# Minibinder substitutions against an Actinomycetota phosphoesterase

The target was a phosphoesterase from Actinomycetota.

Target sequence: MARVILVADTHIPKVGPALPGRLLEEFAGADLILHAGDLIEMSVMEELSALAPTRAVVGNMDLPEVRSLLPEKVVVEVEGKLIGLIHGWGPPMGIERRVLSRFSGVDVVVFGHTHKALVEERKGTMLVNPGTPNDRRFSDRLSYAVLTIEKGVMTPEIIWLD

Starting binder: QPPALLVPLDSRRLRPGSAVRLSLEGGEVVARRVRVSPAQRANNLSQPPDDPAEEVGEVRLSPRVRRLLALRYRRFLRRYERRRRQ

Co-folded model of the target and the binder:
Amino acid sequence: MARVILVADTHIPKVGPALPGRLLEEFAGADLILHAGDLIEMSVMEELSALAPTRAVVGNMDLPEVRSLLPEKVVVEVEGKLIGLIHGWGPPMGIERRVLSRFSGVDVVVFGHTHKALVEERKGTMLVNPGTPNDRRFSDRLSYAVLTIEKGVMTPEIIWLD
Amino acid sequence: QPPALLVPLDSRRLRPGSAVRLSLEGGEVVARRVRVSPAQRANNLSQPPDDPAEEVGEVRLSPRVRRLLALRYRRFLRRYERRRRQ
Repeated sequence: MARVILVADTHIPKVGPALPGRLLEEFAGADLILHAGDLIEMSVMEELSALAPTRAVVGNMDLPEVRSLLPEKVVVEVEGKLIGLIHGWGPPMGIERRVLSRFSGVDVVVFGHTHKALVEERKGTMLVNPGTPNDRRFSDRLSYAVLTIEKGVMTPEIIWLD
Repeated sequence: QPPALLVPLDSRRLRPGSAVRLSLEGGEVVARRVRVSPAQRANNLSQPPDDPAEEVGEVRLSPRVRRLLALRYRRFLRRYERRRRQ
């Protein structure tokens, strides 16, 4: 069994100096953390990588330093499943189709950008947007997601923080 | 003797190819900087290594990051001890 934390749109330090300690306690000891972009500073990567193996992609609001260090998309393998990770772009309408178009042969696409939590299946591929865990400027509810992979079964869950 | 845990910490305070080794010494979680090979990074660093990574010096980490590493190590140690008893 693998427990994968999905997070996005943290916007540190713009919306607050750091992620809440209670949130980070839930992440500790995960098998993997995936951050779908808009960190905004690499201090987020330092903290997440301390808690678990971490992969991240760059989002549109990330500072130049982050953009120079993080890729635009990645694919990782967990328990025989392929997980695509990308931030996303453009208006909310049609974003699922746009992010799906960037990957071939993946089981899951994890994205952010809209700050709206979502779990959806399209053409046999699972799409997950974990929402934002801390940015109330553009989101009514705060969230992250957990993807559990066990014996070929993928179970996504949105974890609401408020 | 509790096992060590190697963490490839993503920090500007560490040189490329470095990791932090976490261990329990006198009841406290201790972090030391070590150098790891690409092969060691590719292997699951949450498991005890066959060969100890080379210790290359002290590590300066913020108190906040040290608390997060301690939390990770205690979770790792609980999992390790459960598996030993099976």

All structures and outcomes here were computed, and none was measured in an assay.

## Arg72 to Gln

For the binder carrying Arg72 to Gln, predicted association was strongly disfavored relative to the starting design. Arg72, in the binder's second helix, had hydrogen-bonded to the backbone of target Ser49 and Ala50 and rested against Leu51 and Ala52. The variant could not be placed reliably, suggesting that the starting interface depended on arginine's reach.

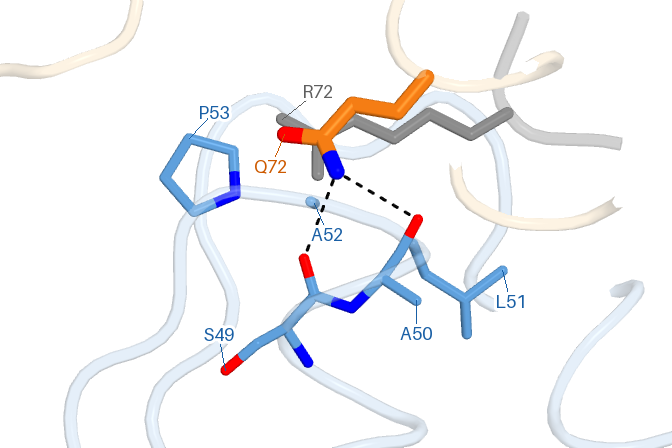
Arg72 to Gln near target Ser49 to Pro53, with the old side chain gray, the new one orange and target residues blue. These views use one predicted model apiece and draw its polar contacts as dashes; the text follows the consensus of the predictions, so the two can differ.

## Arg64 to Leu

After Arg64 to Leu, the modelled interface was much less stable. From the same helix, Arg64 had formed a salt bridge with target Glu47 and a hydrogen bond to the Leu19 backbone. Leucine can supply neither, which may explain why no dependable binding mode emerged.

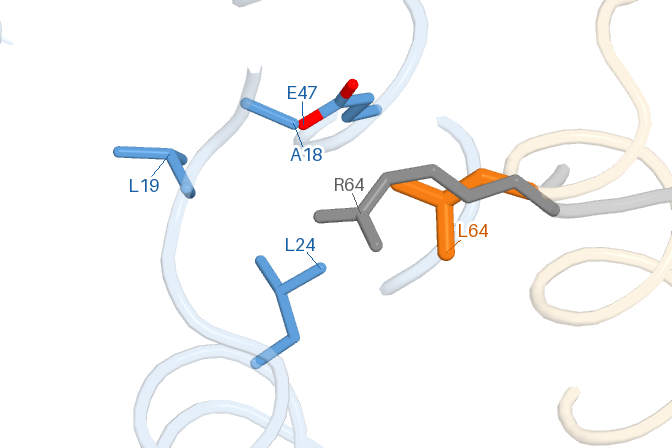
Arg64 to Leu near target Ala18, Leu19, Leu24 and Glu47.

## Arg64 to Glu

Arg64 to Glu heavily disfavored predicted binding. The binder's placement was again uncertain. Glutamate would remove the hydrogen-bond donor and bring a negative charge toward target Glu47, probably replacing attraction with repulsion.

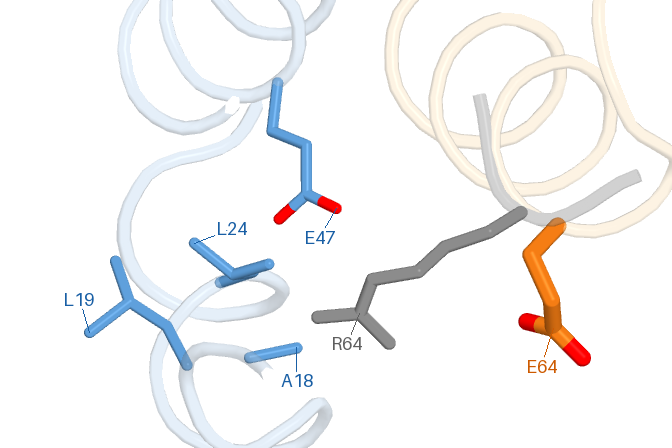
Arg64 to Glu, overlaid on the earlier pose, near target Ala18, Leu19, Leu24 and Glu47.

## Leu68 to Ala

The Leu68 to Ala variant was predicted to bind better than the starting design and became the current lead. Leucine had lain against target Leu24, Glu47 and Leu51, whereas alanine met Ala50 and Leu51. Along the same binder helix, Arg64 gained contact with target Ala18, Arg67 a salt bridge with Glu25, and Leu71 contact with Leu24. The smaller side chain probably let the helix settle more snugly.

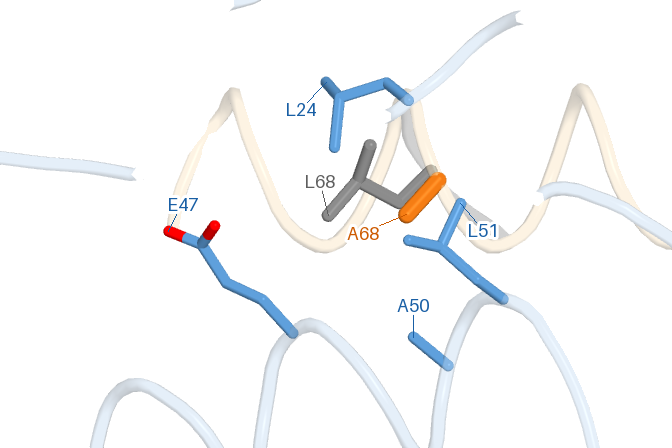
Leu68 to Ala near target Leu24, Glu47, Ala50 and Leu51.

## Asp10 to Val

Relative to the current lead, Asp10 to Val strengthened the predicted interaction and was kept. This binder loop residue retained its contact with target Met45 and the hydrogen bond from its own backbone to Ser49, while adding packing against Ser49. A nonpolar side chain plausibly suited the methionine better than a carboxylate did.

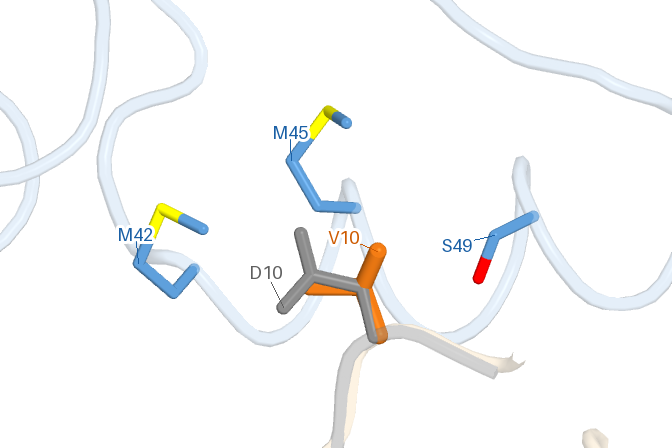
Asp10 to Val near target Met42, Met45 and Ser49.

## Leu71 to Ala, Arg72 to Ala and Arg75 to Met

With Leu71 to Ala, Arg72 to Ala and Arg75 to Met, predicted association was strongly disfavored. Leu71 had covered target Leu24, Glu25 and Ala28, and Arg72 had bonded to the backbone of Ser49 and Ala50. Arg75 had bonded to the backbone of Glu25 and Ala28 and paired with Glu25's charge. The variant had no reliable placement, and no single substitution could be blamed.

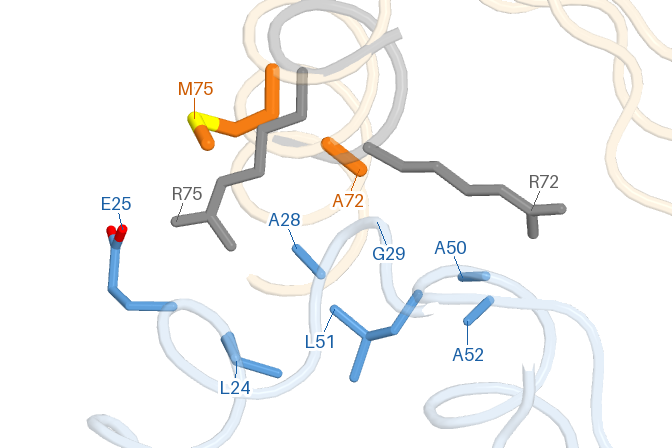
Arg72 to Ala and Arg75 to Met, overlaid on the earlier pose, near target Leu24, Glu25, Ala28, Gly29 and Ala50 to Ala52.

## Pro8 to Ile, Leu61 to Phe and Arg72 to Gly

After Pro8 to Ile, Leu61 to Phe and Arg72 to Gly, the modelled interface was less stable. Both loop positions, 8 and 61, were peripheral before and after. Gly72 only grazed the target and lacked arginine's hydrogen bonds, while binder Arg75 lost its bond to the target Ala28 backbone. These losses may have outweighed new links from binder Val10 to target Glu46 and from binder Arg79 to target Asp31.

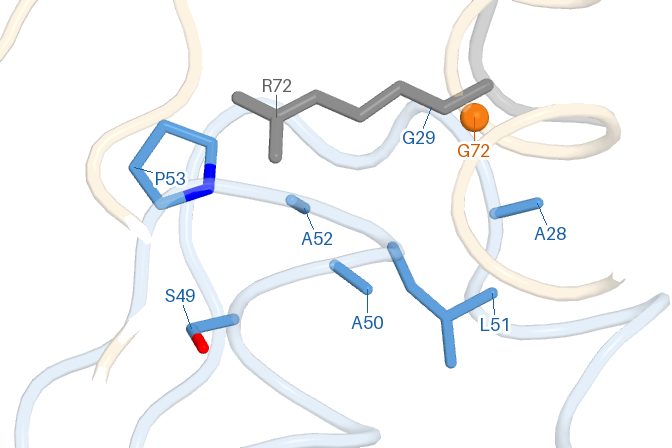
Arg72 to Gly near target Ala28, Gly29 and Ser49 to Pro53.

## Leu45 to Val

Applied to the current lead, Leu45 to Val was about neutral for predicted binding and was not kept. Neither side chain at this binder loop position made lasting contact with the target.

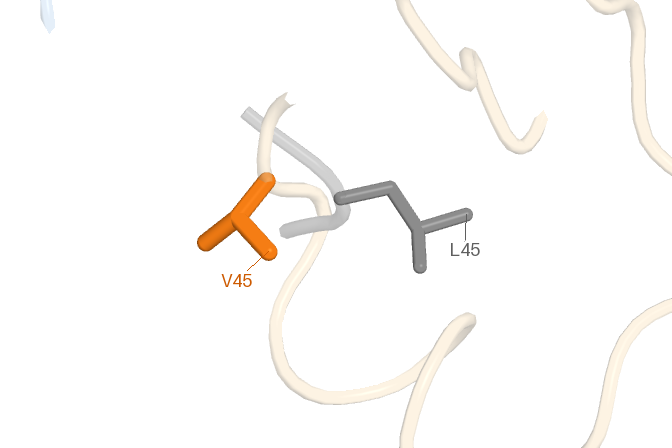
Leu45 to Val, with no target residue close enough to draw.

## Ser11 to Tyr, Leu69 to Asn and Leu71 to Arg

The variant with Ser11 to Tyr, Leu69 to Asn and Leu71 to Arg was predicted to bind far more poorly. Ser11 had hydrogen-bonded to target Glu46, Leu69 had rested on Ala50, and Leu71 had covered Leu24, Glu25 and Ala28. No dependable complex emerged. Crowding at position 11 or polar groups replacing the leucines could each have contributed.

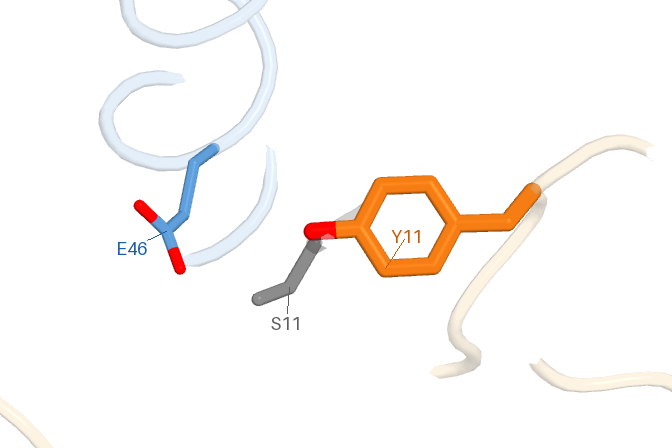
Ser11 to Tyr, overlaid on the earlier pose, near target Glu46.

## Asn43 to Gln, Leu45 to Val and Arg72 to Gln

Together, Asn43 to Gln, Leu45 to Val and Arg72 to Gln strengthened the predicted interaction, and all were carried forward. Position 43, in the binder's first helix, stayed clear of the target, and Val45 only brushed target Pro53. Gln72 kept the backbone hydrogen bond to target Ala50 and contact with Leu51, but not arginine's contacts with Ser49 and Ala52. Binder Arg64 also lost its packing against target Glu47.

These contacts did not explain the gain. Arg72 to Gln alone had been very damaging in the first step, so its effect apparently depended on the surrounding sequence, which now included Ala68 and Val10.

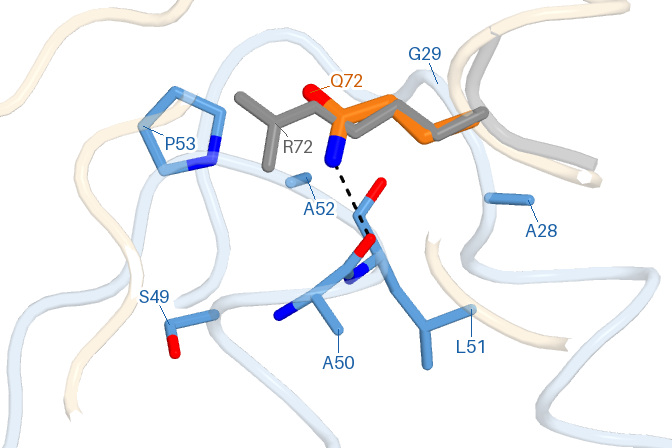
Arg72 to Gln near target Ala28, Gly29 and Ser49 to Pro53.

## Ser46 to Leu, Arg67 to Met and Leu69 to Met

For the binder carrying Ser46 to Leu, Arg67 to Met and Leu69 to Met, predicted association was disfavored relative to the current lead. Loop residue 46 exchanged packing on target Pro53 for a glancing contact with Asp31. Met67 had less contact with target Leu24 than arginine had, while Met69 still met Ala50. The looser contacts at 46 and 67 were possible causes, though neither was isolated.

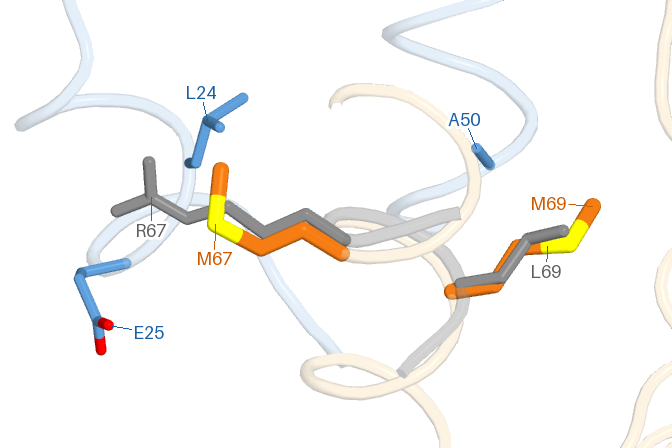
Arg67 to Met and Leu69 to Met near target Leu24, Glu25 and Ala50.

## Ser18 to Ile, Glu28 to Arg and Ala53 to Leu

After Ser18 to Ile, Glu28 to Arg and Ala53 to Leu, the modelled interface was more stable, and this variant became the current lead. Binder positions 18 and 28 lay in strands and 53 in a loop. None engaged the target consistently before or after, so contacts left the improvement unexplained.

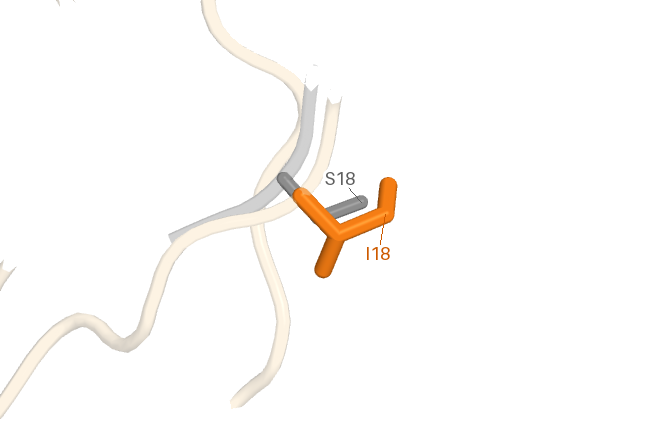
Ser18 to Ile, with no target residue close enough to draw.

## Arg64 to Gln

Arg64 to Gln sharply disfavored predicted binding. Arginine had touched target Ala18 and linked the Leu19 backbone with Glu47, and without it the binder's position was unresolved. Glutamine can donate hydrogen bonds but is shorter and uncharged. Taken with the leucine and glutamate results, this suggested a need for arginine's length and positive charge.

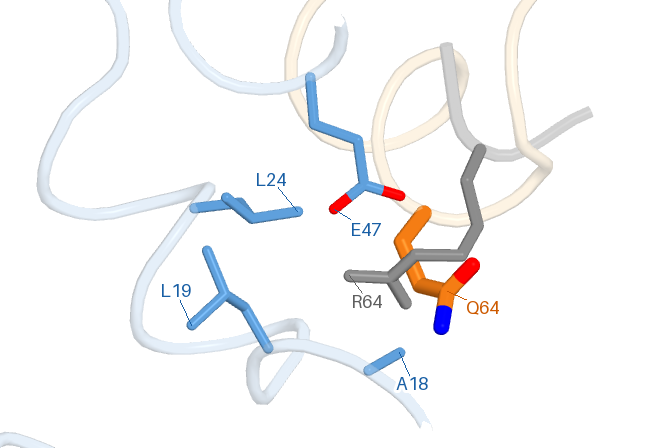
Arg64 to Gln near target Ala18, Leu19, Leu24 and Glu47.

## Leu69 to Glu

The Leu69 to Glu variant was predicted to bind far worse than the current lead. Leucine had covered target Ala50 from the binder's second helix, and the variant could not be positioned with confidence. Burying a carboxylate against alanine's methyl group would probably be costly.

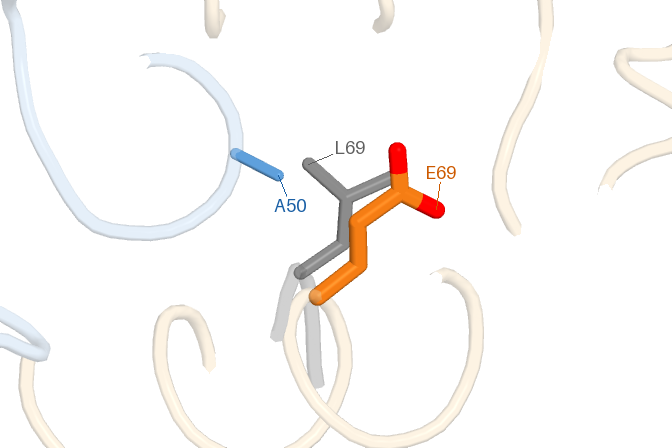
Leu69 to Glu, overlaid on the earlier pose, near target Ala50.

## Ser11 to Ala

Relative to the current lead, Ser11 to Ala weakened the predicted interaction. Alanine still touched target Glu46 but lacked the hydroxyl to bond with it. Binder Val10 gained a backbone hydrogen bond with that glutamate, while binder Gln72 lost one to the target Leu51 backbone. Serine's small polar side chain appeared well suited here.

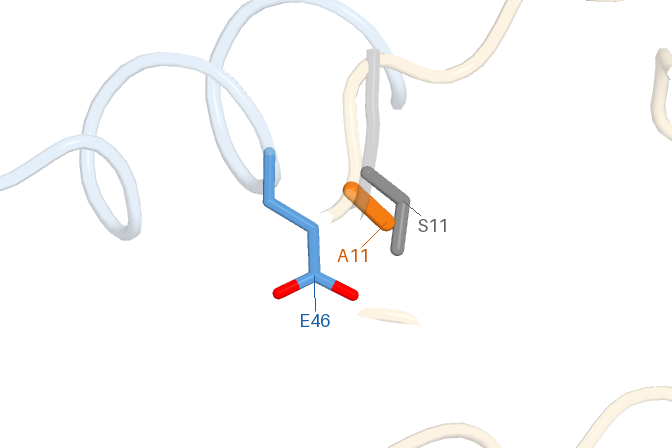
Ser11 to Ala near target Glu46.

## Leu9 to Gln

For the binder carrying Leu9 to Gln, predicted association was strongly disfavored. Leucine had nestled against target Ser49 and Ala50, whereas Gln9 only bonded to Ser49 through its backbone. Neighboring Val10 lost its contacts with target Met45 and Ser49, hydrogen bond included. Leu9 probably held this loop in position.

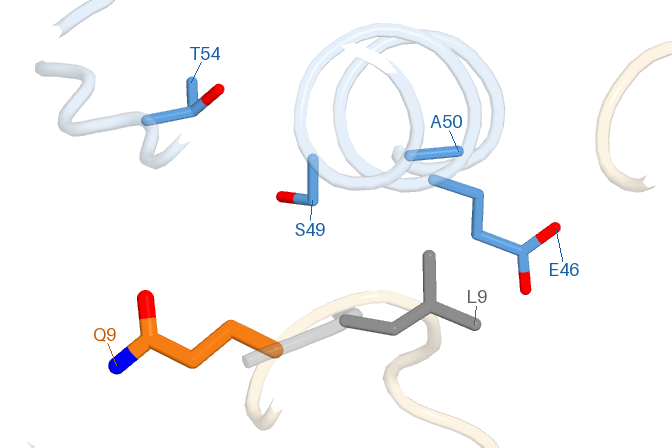
Leu9 to Gln near target Glu46, Ser49, Ala50 and Thr54.

## Asn44 to Met, Ala68 to Met and Leu71 to Trp

After Asn44 to Met, Ala68 to Met and Leu71 to Trp, the modelled interface was much less stable. Loop residue Asn44 had only skimmed target Pro53 to Arg55, but Ala68 had fitted against Ala50 and Leu51, and Leu71 against Leu24 and Glu25. No reliable binding mode remained. Added bulk on the helix may have pushed it away, consistent with the earlier gain from shrinking residue 68, but the substitutions were not separated.

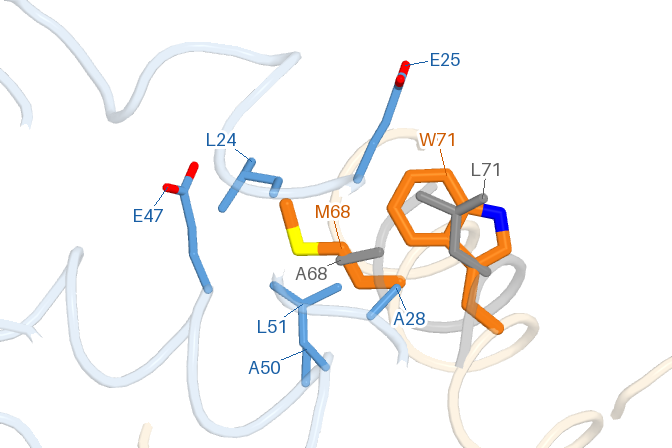
Ala68 to Met and Leu71 to Trp near target Leu24, Glu25, Ala28, Glu47, Ala50 and Leu51.

## The final design and what the predictions favored

The best design carried Asp10 to Val, Ser18 to Ile, Glu28 to Arg, Asn43 to Gln, Leu45 to Val, Ala53 to Leu, Leu68 to Ala and Arg72 to Gln. Its interface was modelled with confidence, and its predicted binding far exceeded that of the starting design.

Final binder: QPPALLVPLVSRRLRPGIAVRLSLEGGRVVARRVRVSPAQRAQNVSQPPDDPLEEVGEVRLSPRVRRALALQYRRFLRRYERRRRQ

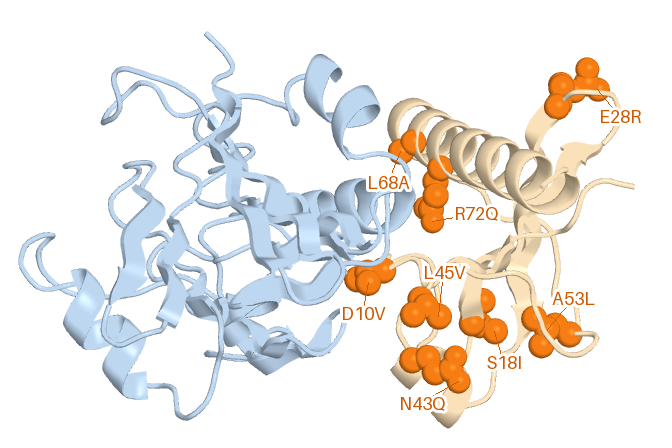
The final complex, with the target pale blue, the binder pale orange and side chains that differ from the start as orange spheres.

The predictions favored a binder that held the target's Met45 to Leu51 stretch with a loop and a helix. In the loop, they preferred nonpolar Leu9 and Val10 against target Met45, Ser49 and Ala50, with Ser11 hydrogen-bonded to Glu46. On the helix, they preferred Arg64 between target Leu19 and Glu47, a small Ala68 against Ala50 and Leu51, and Leu69 over Ala50.

At binder position 72, the leads always had a side chain donating hydrogen bonds to the target backbone around Ala50, though glutamine served only in the later sequence. Leu71 against target Leu24, and Arg67 and Arg75 paired with Glu25, also supported the interface but were never varied alone. The salt bridge from binder Arg12 to target Glu65 went untested.

The predictions argued against replacing Arg64, putting a polar residue at 9 or an acid at 69, removing the hydroxyl at 11, and adding bulk at 68.